# A nanobody against an IS200-like transposase domain

A single tryptophan lies among the loops and short helical stretches that form the site considered here. The target is a bacterial Transposase IS200-like domain-containing protein, and the binder is a nanobody (VHH) of 123 residues. All structures are modelled, and every effect on binding is predicted from them rather than measured.

Target sequence: MARIARITVPRYPHYVTQRGNYQKPVFETEDDYEHYIQWLHEYAGEYSLKIWAYCLMPDHVHLVCVPAEKDSLSRALNLLHMRYSQYFNRKRNEKGHLWQGRFYSCILDKKHTYAAVRHIENNPVRAGIVRKPHRYKWSSAYSHVTQKRDGILSYDCYLNAEIEDWSEYLREKDYEQIIKNIKKCSMTGRPCGDDRFIKKFEKLLGRRIKTLPPGRPLKNK

Starting nanobody: EVQLLESGGGEVQPGGSLRLSCAASGFLLRSNVNSWYRQAPGKQREWVSTIDFRGNTYYAESVKGRFTISRDNAKNTLYLQMSSLRAEDTAVYYCATIAFIEDDDLLSAKGYWGQGTLVTVKP

Backbone model:
């Protein structure tokens, strides 16, 4: 569990993960994926959360998204995951928590945003579900590769302007250290970027971002 | 045609063992998340165990240490090895998975459940 409060900054991209309890499936039918996507669209619109990339795996989800307001991320995703879990549990006549807890997130700099989007859109290939990322129905790879809009994605992502061939971008190799850093930062909630990027957010928050002693309560939330 | 066919249920004495099988046809189990669930008479269906597409395994607390989920990719078959069985393990056991089926050049997902196999642990 992260020892520092989750840092959310408007207008910056955030890497988000949410996983099912005990790694059990959170999507069982096509309708399950479609309901999640419908509600993602609805709540992202309602709370001014831009979606730059997504991948819905059978037992977990990944997003790269940009809140317009300090609470856009938490409001949109908490309501989405609550509504989805109610639907899923009712369909299966179950009680209890579908999700392992609240979502993990971290702020990304540009370099880590490139790495994160490539990584999450390739997850179905790494999992052996598809051979090419754009053949997976439940990720943003299809829309990005084919340039067909899916109704969820924001078109203002700088990756869309800078990447001419999305298929070629998806074939680029991940640097293991960058991926490890993204995962580490998401678990701790710390900004994921170079020293200049981290220093920017220390100054913005009026505090040094560092590991705090065990047992520290969440700040002013 | 996508099917999940469970077998291996039956009656067993307390402390005994059974191995349940779930043969899949029409898709590859290794590309999916595969699970066992059970439903005792008059109770809600409960999750038992999961194996993911990487081979990691997960267990409900009530069966941890007694049950082992495994997958034989060559036979496309999911297993649940049950040992130290207790009366409270009496239930219909179901396998479940999400199959990815080609639809207009995209892989779509559809959930499948087997019909179940009865395990009875004698008092």
């Amino acid at each position: 569990m992260a020892r520092i409060a989750r840092i959310t900054v408007p207008r910056y991209p955030h890497y988000v993960t949410q996983r099912g309890n005990y790694q059990k499936p959170v999507f069982e039918t096509e309708d399950d994926y479609e309901h999640y996507i419908q509600w993602l669209h609805e709540y992202a619109g309602e709370y001014s959360l831009k979606i730059w990339a997504y991948c819905l795996m059978p037992d977990h989800v990944h997003l790269v998204c940009v809140p317009a307001e300090k609470d856009s991320l938490s409001r949109a995703l908490n309501l989405l995951h609550m509504r989805y879990s109610q639907y899923f549990n009712r369909k299966r006549n179950e009680k209890g928590h579908l999700w392992q807890g609240r979502f993990y997130s971290c702020i990304l700099d540009k370099k880590h945003t490139y790495a994160a989007v490539r990584h999450i859109e390739n997850n179905p290939v790494r999992a052996g579900i598809v051979r090419k990322p754009h053949r997976y129905k439940w990720s943003s790879a299809y829309s990005h590769v084919t340039q067909k809009r899916d109704g969820i994605l924001s078109y203002d992502c700088y990756l869309n302007a800078e990447i001419e061939d999305w298929s070629e971008y998806l074939r680029e190799k991940d640097y293991e250290q960058i991926i490890k850093n993204i995962k580490k930062c998401s678990m701790t909630g710390r900004p994921c970027g170079d020293d200049r990027f981290i220093k920017k957010f220390e100054k913005l928050l009026g505090r040094r971002i560092k590991t705090l002693p065990p047992g520290r309560p969440l700040k002013n939330k | 045609e996508v099917q999940l066919l469970e077998s291996g249920g039956g009656e067993v004495q307390p402390g005994g063992s059974l191995r349940l099988s779930c043969a899949a046809s029409g898709f590859l189990l290794r590309s999916n998340v595969n699970s066992w669930y059970r439903q005792a008479p008059g109770k809600q269906r409960e999750w038992v165990s999961t194996i993911d597409f990487r081979g990691n395994t997960y267990y409900a607390e009530s069966v941890k240490g007694r049950f082992t989920i495994s997958r034989d990719n060559a036979k496309n078959t999911l297993y649940l090895q049950m040992s130290s069985l207790r009366a409270e393990d009496t239930a219909v056991y179901y396998c479940a998975t999400i199959a990815f089926i080609e639809d207009d050049d995209l892989l779509s997902a559809k959930g499948y459940w087997g019909q179940g196999t009865l395990v009875t642990v004698k008092p």

Residues are numbered sequentially along each chain, not by an antibody scheme. Each trial mutates the best design so far, called the current lead, and is compared with it.

## The CDR3 and CDR2 loops

Trial 1 introduces I98L and E102F into CDR3. All told, this variant is predicted to bind the target more weakly than the starting design. The first mutation moves a branch point within an aliphatic side chain, and the second replaces an acid with an aromatic ring. Neither design can be placed reliably on the target, so contacts cannot explain the decline, and neither mutation can be singled out. The starting design remains the current lead.

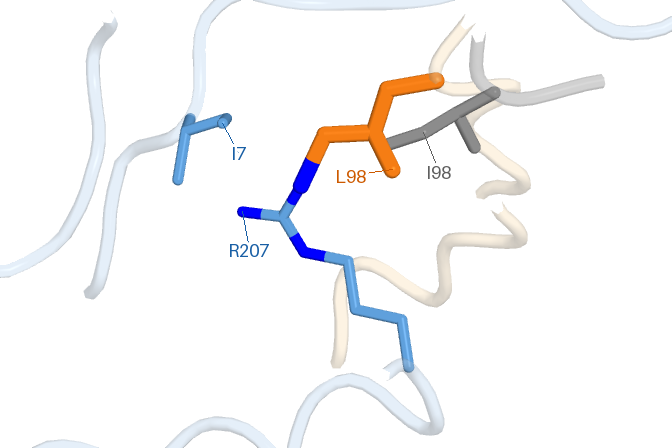
The I98L site, with the old binder laid onto the new pose, showing the old side chain in gray, the new one in orange and target Ile7 and Arg207 in blue. Here and below, any dashes link polar atoms that lie close in one sampled model; only those that persist from model to model count as bonds in the text.

Trial 2 makes D52Y in CDR2. Carrying this mutation, the nanobody is predicted to be a stronger binder than the current lead. With Asp52 its position on the target is uncertain, whereas Tyr52 hydrogen-bonds to the backbone of target Gln23 and rests against target Asp59. An aspartate here would plausibly be repelled by that acid, while tyrosine is neutral and has the reach to touch both residues. D52Y is carried forward.

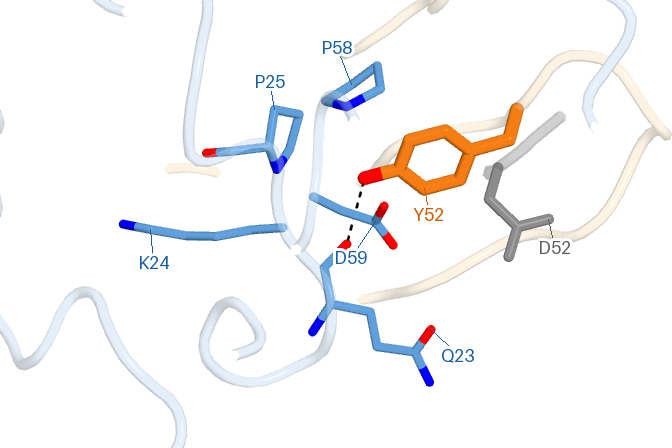
D52Y with target Gln23, Lys24, Pro25, Pro58 and Asp59.

Trial 3 places A109R in CDR3. Provided this mutation is present, the binder's hold on the target is expected to loosen greatly. Binder Ala109 makes a main-chain hydrogen bond with the backbone of target Glu30 and lies against target Tyr33, but the arginine variant has no dependable bound arrangement. A nearby glutamate might seem to invite a positive charge, yet the close approach of the backbones may leave too little room for so long a side chain. Ala109 stays.

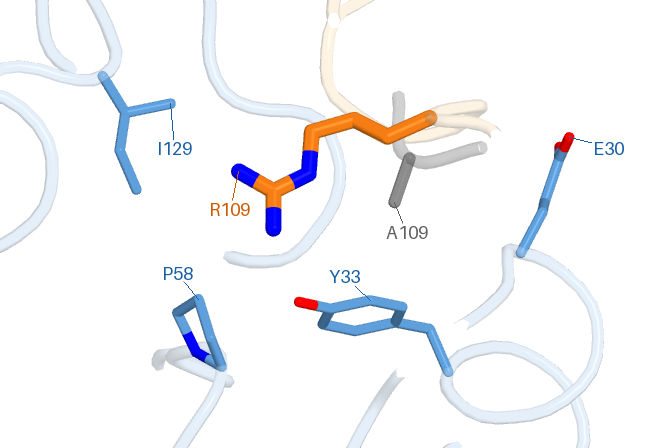
The A109R variant laid onto the earlier design's pose, with target Glu30, Tyr33, Pro58 and Ile129.

Trial 4 tests T50F in CDR2. Swapping it in is predicted to leave the nanobody a much weaker binder. Binder Thr50 sits against the ring of target Pro25, and with phenylalanine the model no longer settles on a clear docking position. Aromatic rings often stack well on proline, so the likely difficulty is fitting one into a space suited to threonine. The mutation is dropped.

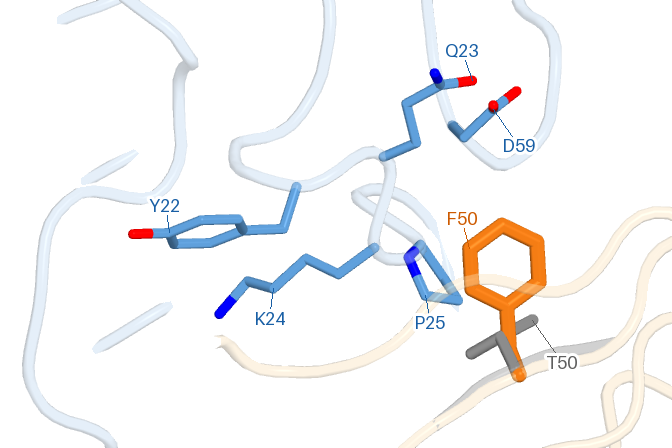
The T50F variant superimposed on the earlier design's pose, with target Tyr22, Gln23, Lys24, Pro25 and Asp59.

## CDR3 and the target segment around Arg135

Trial 5 introduces D105G. Against the current lead, it is predicted to make a far better binder. The backbone at binder position 105 hydrogen-bonds to target Arg135 both before and after the change. Elsewhere, binder Ser108 gains contact with target Lys137, while framework Gln44 loses a hydrogen bond to target Asn93. These modest shifts do not account for the size of the gain. Glycine may permit a more comfortable turn in CDR3, or the loop may benefit from shedding one of its run of acidic side chains. D105G joins the lead.

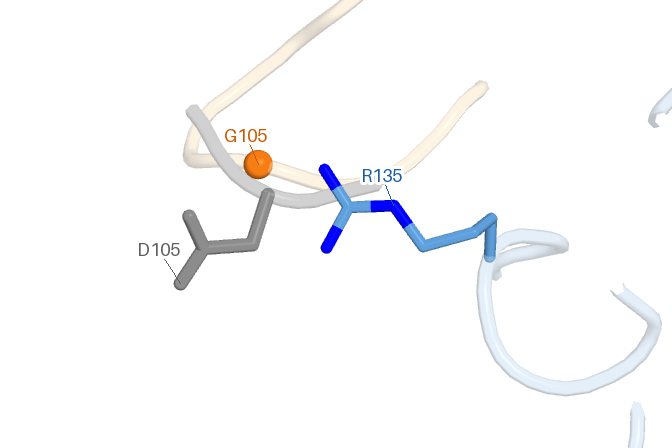
D105G beside target Arg135.

Trial 6 combines L107E and S108F. All told, the double variant is computed to bind far more weakly. In the current lead, binder Leu107 touches target Ile129 and Val130, and its main chain pairs with those of target Arg135 and Lys137. Binder Ser108 also contacts that lysine. The variant cannot be docked with any certainty. A carboxylate would be costly to bury against aliphatic residues, and phenylalanine could crowd the paired backbones, but the trial does not separate these possibilities. Neither mutation is kept.

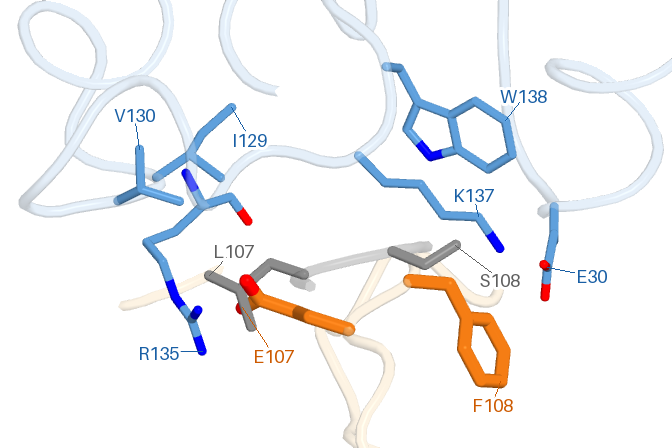
The L107E and S108F variant laid onto the earlier design's pose, with target Glu30, Ile129, Val130, Arg135, Lys137 and Trp138.

Trial 7 combines L107I and S108T. Carrying both, the nanobody is expected to be a stronger binder than the current lead. Binder Ile107 preserves the backbone pairing with target Arg135 and Lys137 and still touches Val130, though no longer Ile129. Binder Thr108 keeps the contact with target Lys137 and adds both packing and a hydrogen bond to Trp138, the site's tryptophan. Both new residues are beta-branched, which may favor the extended backbone used in this pairing. The tryptophan contact is another plausible contributor, but the gain belongs to the pair, and both are carried forward.

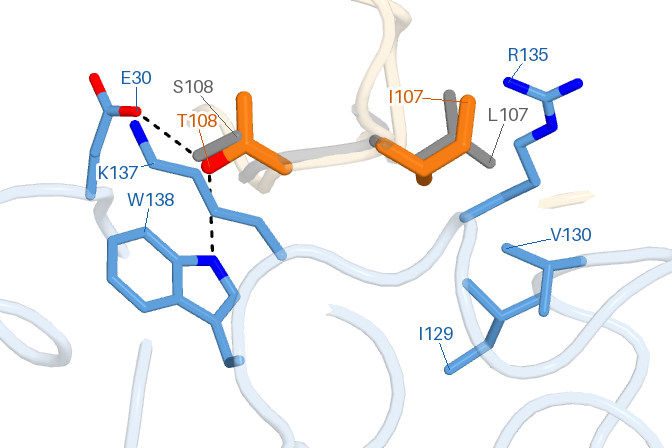
L107I and S108T with target Glu30, Ile129, Val130, Arg135, Lys137 and Trp138.

## Around target Gln23 and Ile129

Trial 8 makes Y58L in CDR2. With this mutation present, the binder's modelled hold on the target loosens sharply. Binder Tyr58 both lies against target Gln23 and hydrogen-bonds to it, whereas leucine retains only the packing. The framework contacts also change: binder Gln44 leaves target Lys95, and binder Arg45 loses its contact with target Arg92 and its backbone pairing with Asn93. A new hydrogen bond from Gln44 to the backbone of target Asn93, and contact between binder Ile107 and target Arg135, do not compensate. The tyrosine may therefore help set the angle of the whole nanobody, and it is retained.

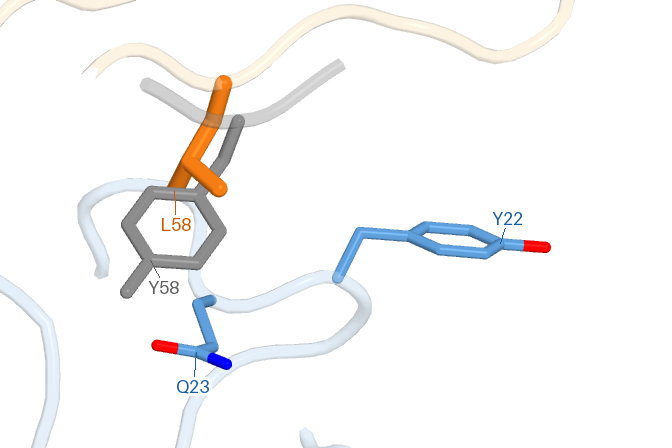
Y58L with target Tyr22 and Gln23.

Trial 9 tests R54Y, also in CDR2. Swapping it in is predicted to leave the nanobody about as good a binder as before. Arginine and tyrosine each hydrogen-bond to the backbone of target Arg126, and tyrosine additionally touches target Ala127. This suggests that the positive charge is dispensable when the replacement can reach the same backbone. With no clear gain, the lead keeps Arg54.

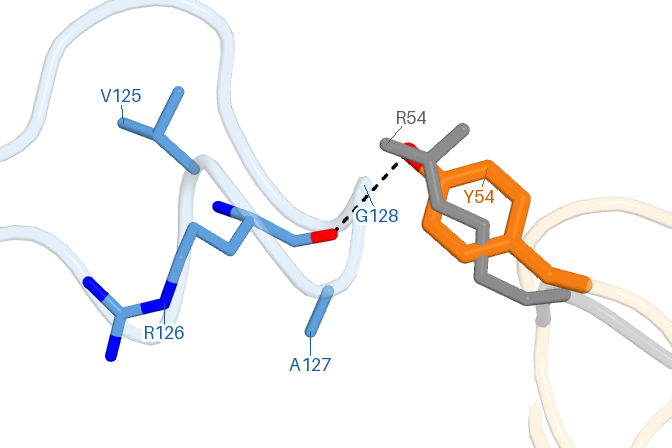
R54Y with target Val125, Arg126, Ala127 and Gly128.

Trial 10 pairs Y52Q in CDR2 with I107D in CDR3. Against the current lead, the pair is predicted to give a far poorer binder. In the lead, Tyr52 engages target Gln23 and Asp59, while Ile107 meets target Val130 and pairs with the backbone at Arg135 and Lys137. No trustworthy complex emerges for the variant. Glutamine lacks the broad face of tyrosine, and aspartate would put a charge beside a nonpolar surface. The result resembles trial 6, although in both cases the acid at position 107 comes with a second mutation. Both changes are discarded.

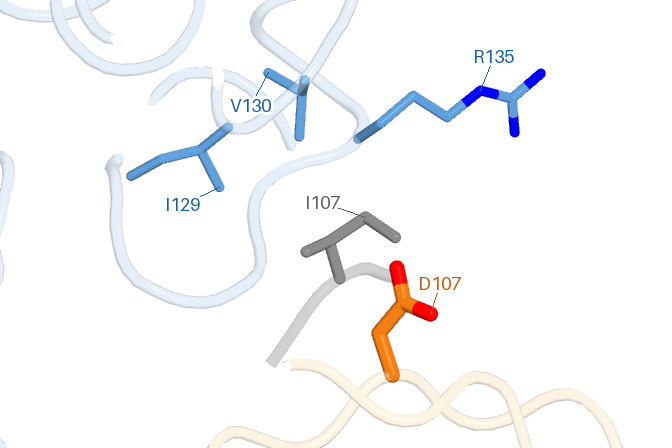
I107D, with the variant laid onto the earlier design's pose, beside target Ile129, Val130 and Arg135.

Trial 11 introduces F53I in CDR2. All told, the variant is predicted to bind the target more strongly. Binder Phe53 contacts target Pro58, Ala127 and Ile129, whereas isoleucine settles against Gly128 and Ile129. Neighboring binder Arg54 picks up the contact with target Ala127, while binder Val33 parts from target Pro58 and binder Phe100 from target Tyr136. The gain thus seems to reflect fit more than added contact, perhaps because a compact side chain lets CDR2 sit more closely on the target loop. F53I is carried forward.

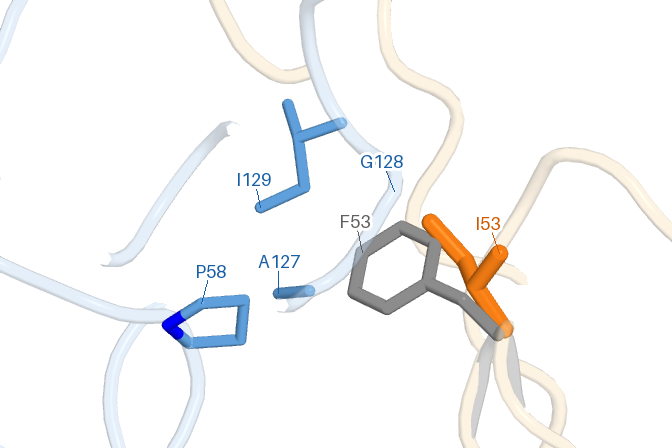
F53I with target Pro58, Ala127, Gly128 and Ile129.

## Nonpolar side chains of CDR3

Trial 12 makes F100Y. Carrying it, the nanobody is expected to be a weaker binder than the current lead. Binder Phe100 touches both Pro58 and Ile129 of the target, but tyrosine keeps only Ile129. The added hydroxyl gains no hydrogen bond to the target and may shift the ring within this nonpolar patch. Phe100 remains.

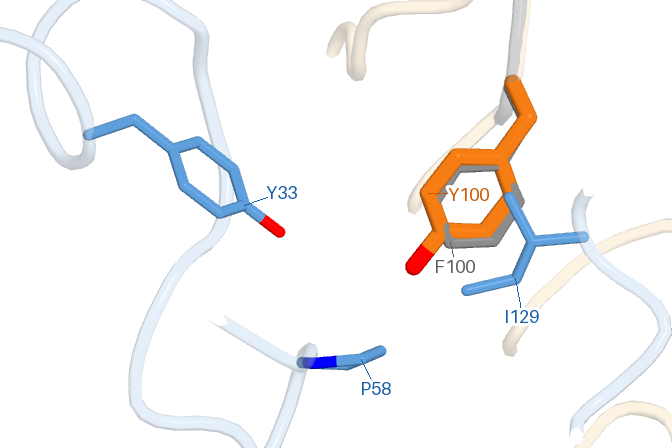
F100Y with target Tyr33, Pro58 and Ile129.

Trial 13 tests L106K. With this mutation in place, the binder's predicted hold on the target stays about the same. Binder Leu106 lies against target Arg135, Lys137 and Tyr142, and lysine preserves the contacts with Lys137 and Tyr142. Framework Arg45 also loses its backbone pairing with target Lys95. The methylene chain of lysine can presumably stand in for leucine while its charge points toward solvent. The lead keeps Leu106.

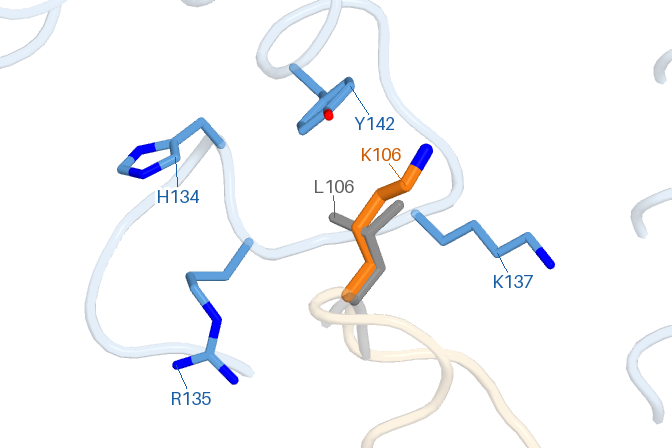
L106K with target His134, Arg135, Lys137 and Tyr142.

Trial 14 introduces A109V. Swapping it in is predicted to give a roughly equal binder. Binder Ala109 pairs with the backbone of target Glu30, whereas valine gives up that hydrogen bond and leans on target Thr29 and Tyr33. Binder Thr108 also gains contact with target Glu30. The added packing appears to offset the lost bond, suggesting room for a small branched residue, though apparently not for the arginine of trial 3. Ala109 is retained.

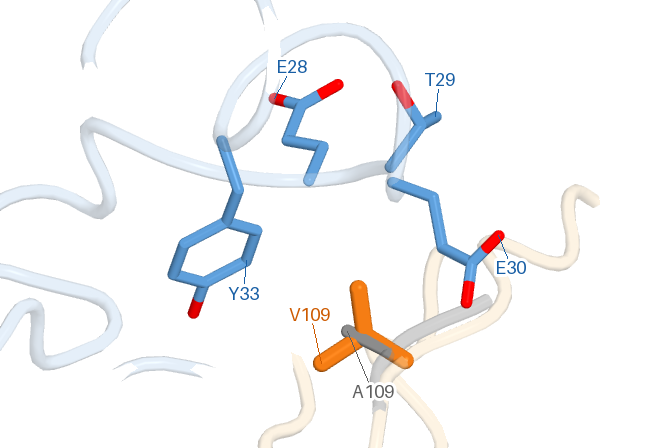
A109V with target Glu28, Thr29, Glu30 and Tyr33.

## The interface as a whole

The best design of the series is that of trial 11, which carries D52Y, F53I, D105G, L107I and S108T. It is predicted to bind far better than the starting nanobody, and its interface is modelled with confidence.

Final nanobody: EVQLLESGGGEVQPGGSLRLSCAASGFLLRSNVNSWYRQAPGKQREWVSTIYIRGNTYYAESVKGRFTISRDNAKNTLYLQMSSLRAEDTAVYYCATIAFIEDDGLITAKGYWGQGTLVTVKP

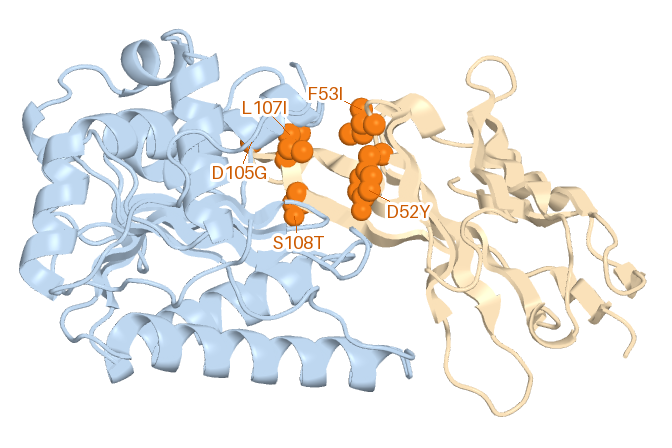
The final complex, with the target in pale blue, the binder in pale orange and the side chains that differ from the start as orange spheres.

The framework supplies part of this interface. Binder Tyr37 hydrogen-bonds to target Glu28, and binder Trp47 covers target Tyr22, Lys24 and Pro25. Binder Arg45 forms a salt bridge with target Glu94 and pairs with the backbone on either side of it. No trial mutates these positions.

In CDR3, the predictions favor backbone pairing with target Arg135 and Lys137, supported by the combination of aliphatic Ile107 against target Val130 and small, polar Thr108 against target Trp138. They also favor glycine over aspartate at binder position 105, phenylalanine over tyrosine at 100, and a small residue at 109. In CDR2, they favor tyrosines at 52 and 58 that hydrogen-bond to target Gln23, a compact threonine at 50 beside target Pro25, and isoleucine at 53 against target Gly128 and Ile129. Binder positions 54 and 106 are more permissive, accepting tyrosine and lysine respectively. The predictions disfavor bulky residues at 50 and 109 and leucine at 58. On the less direct evidence of paired mutations, they also argue against an acid at 107, a large ring at 108, glutamine at 52, and I98L together with E102F.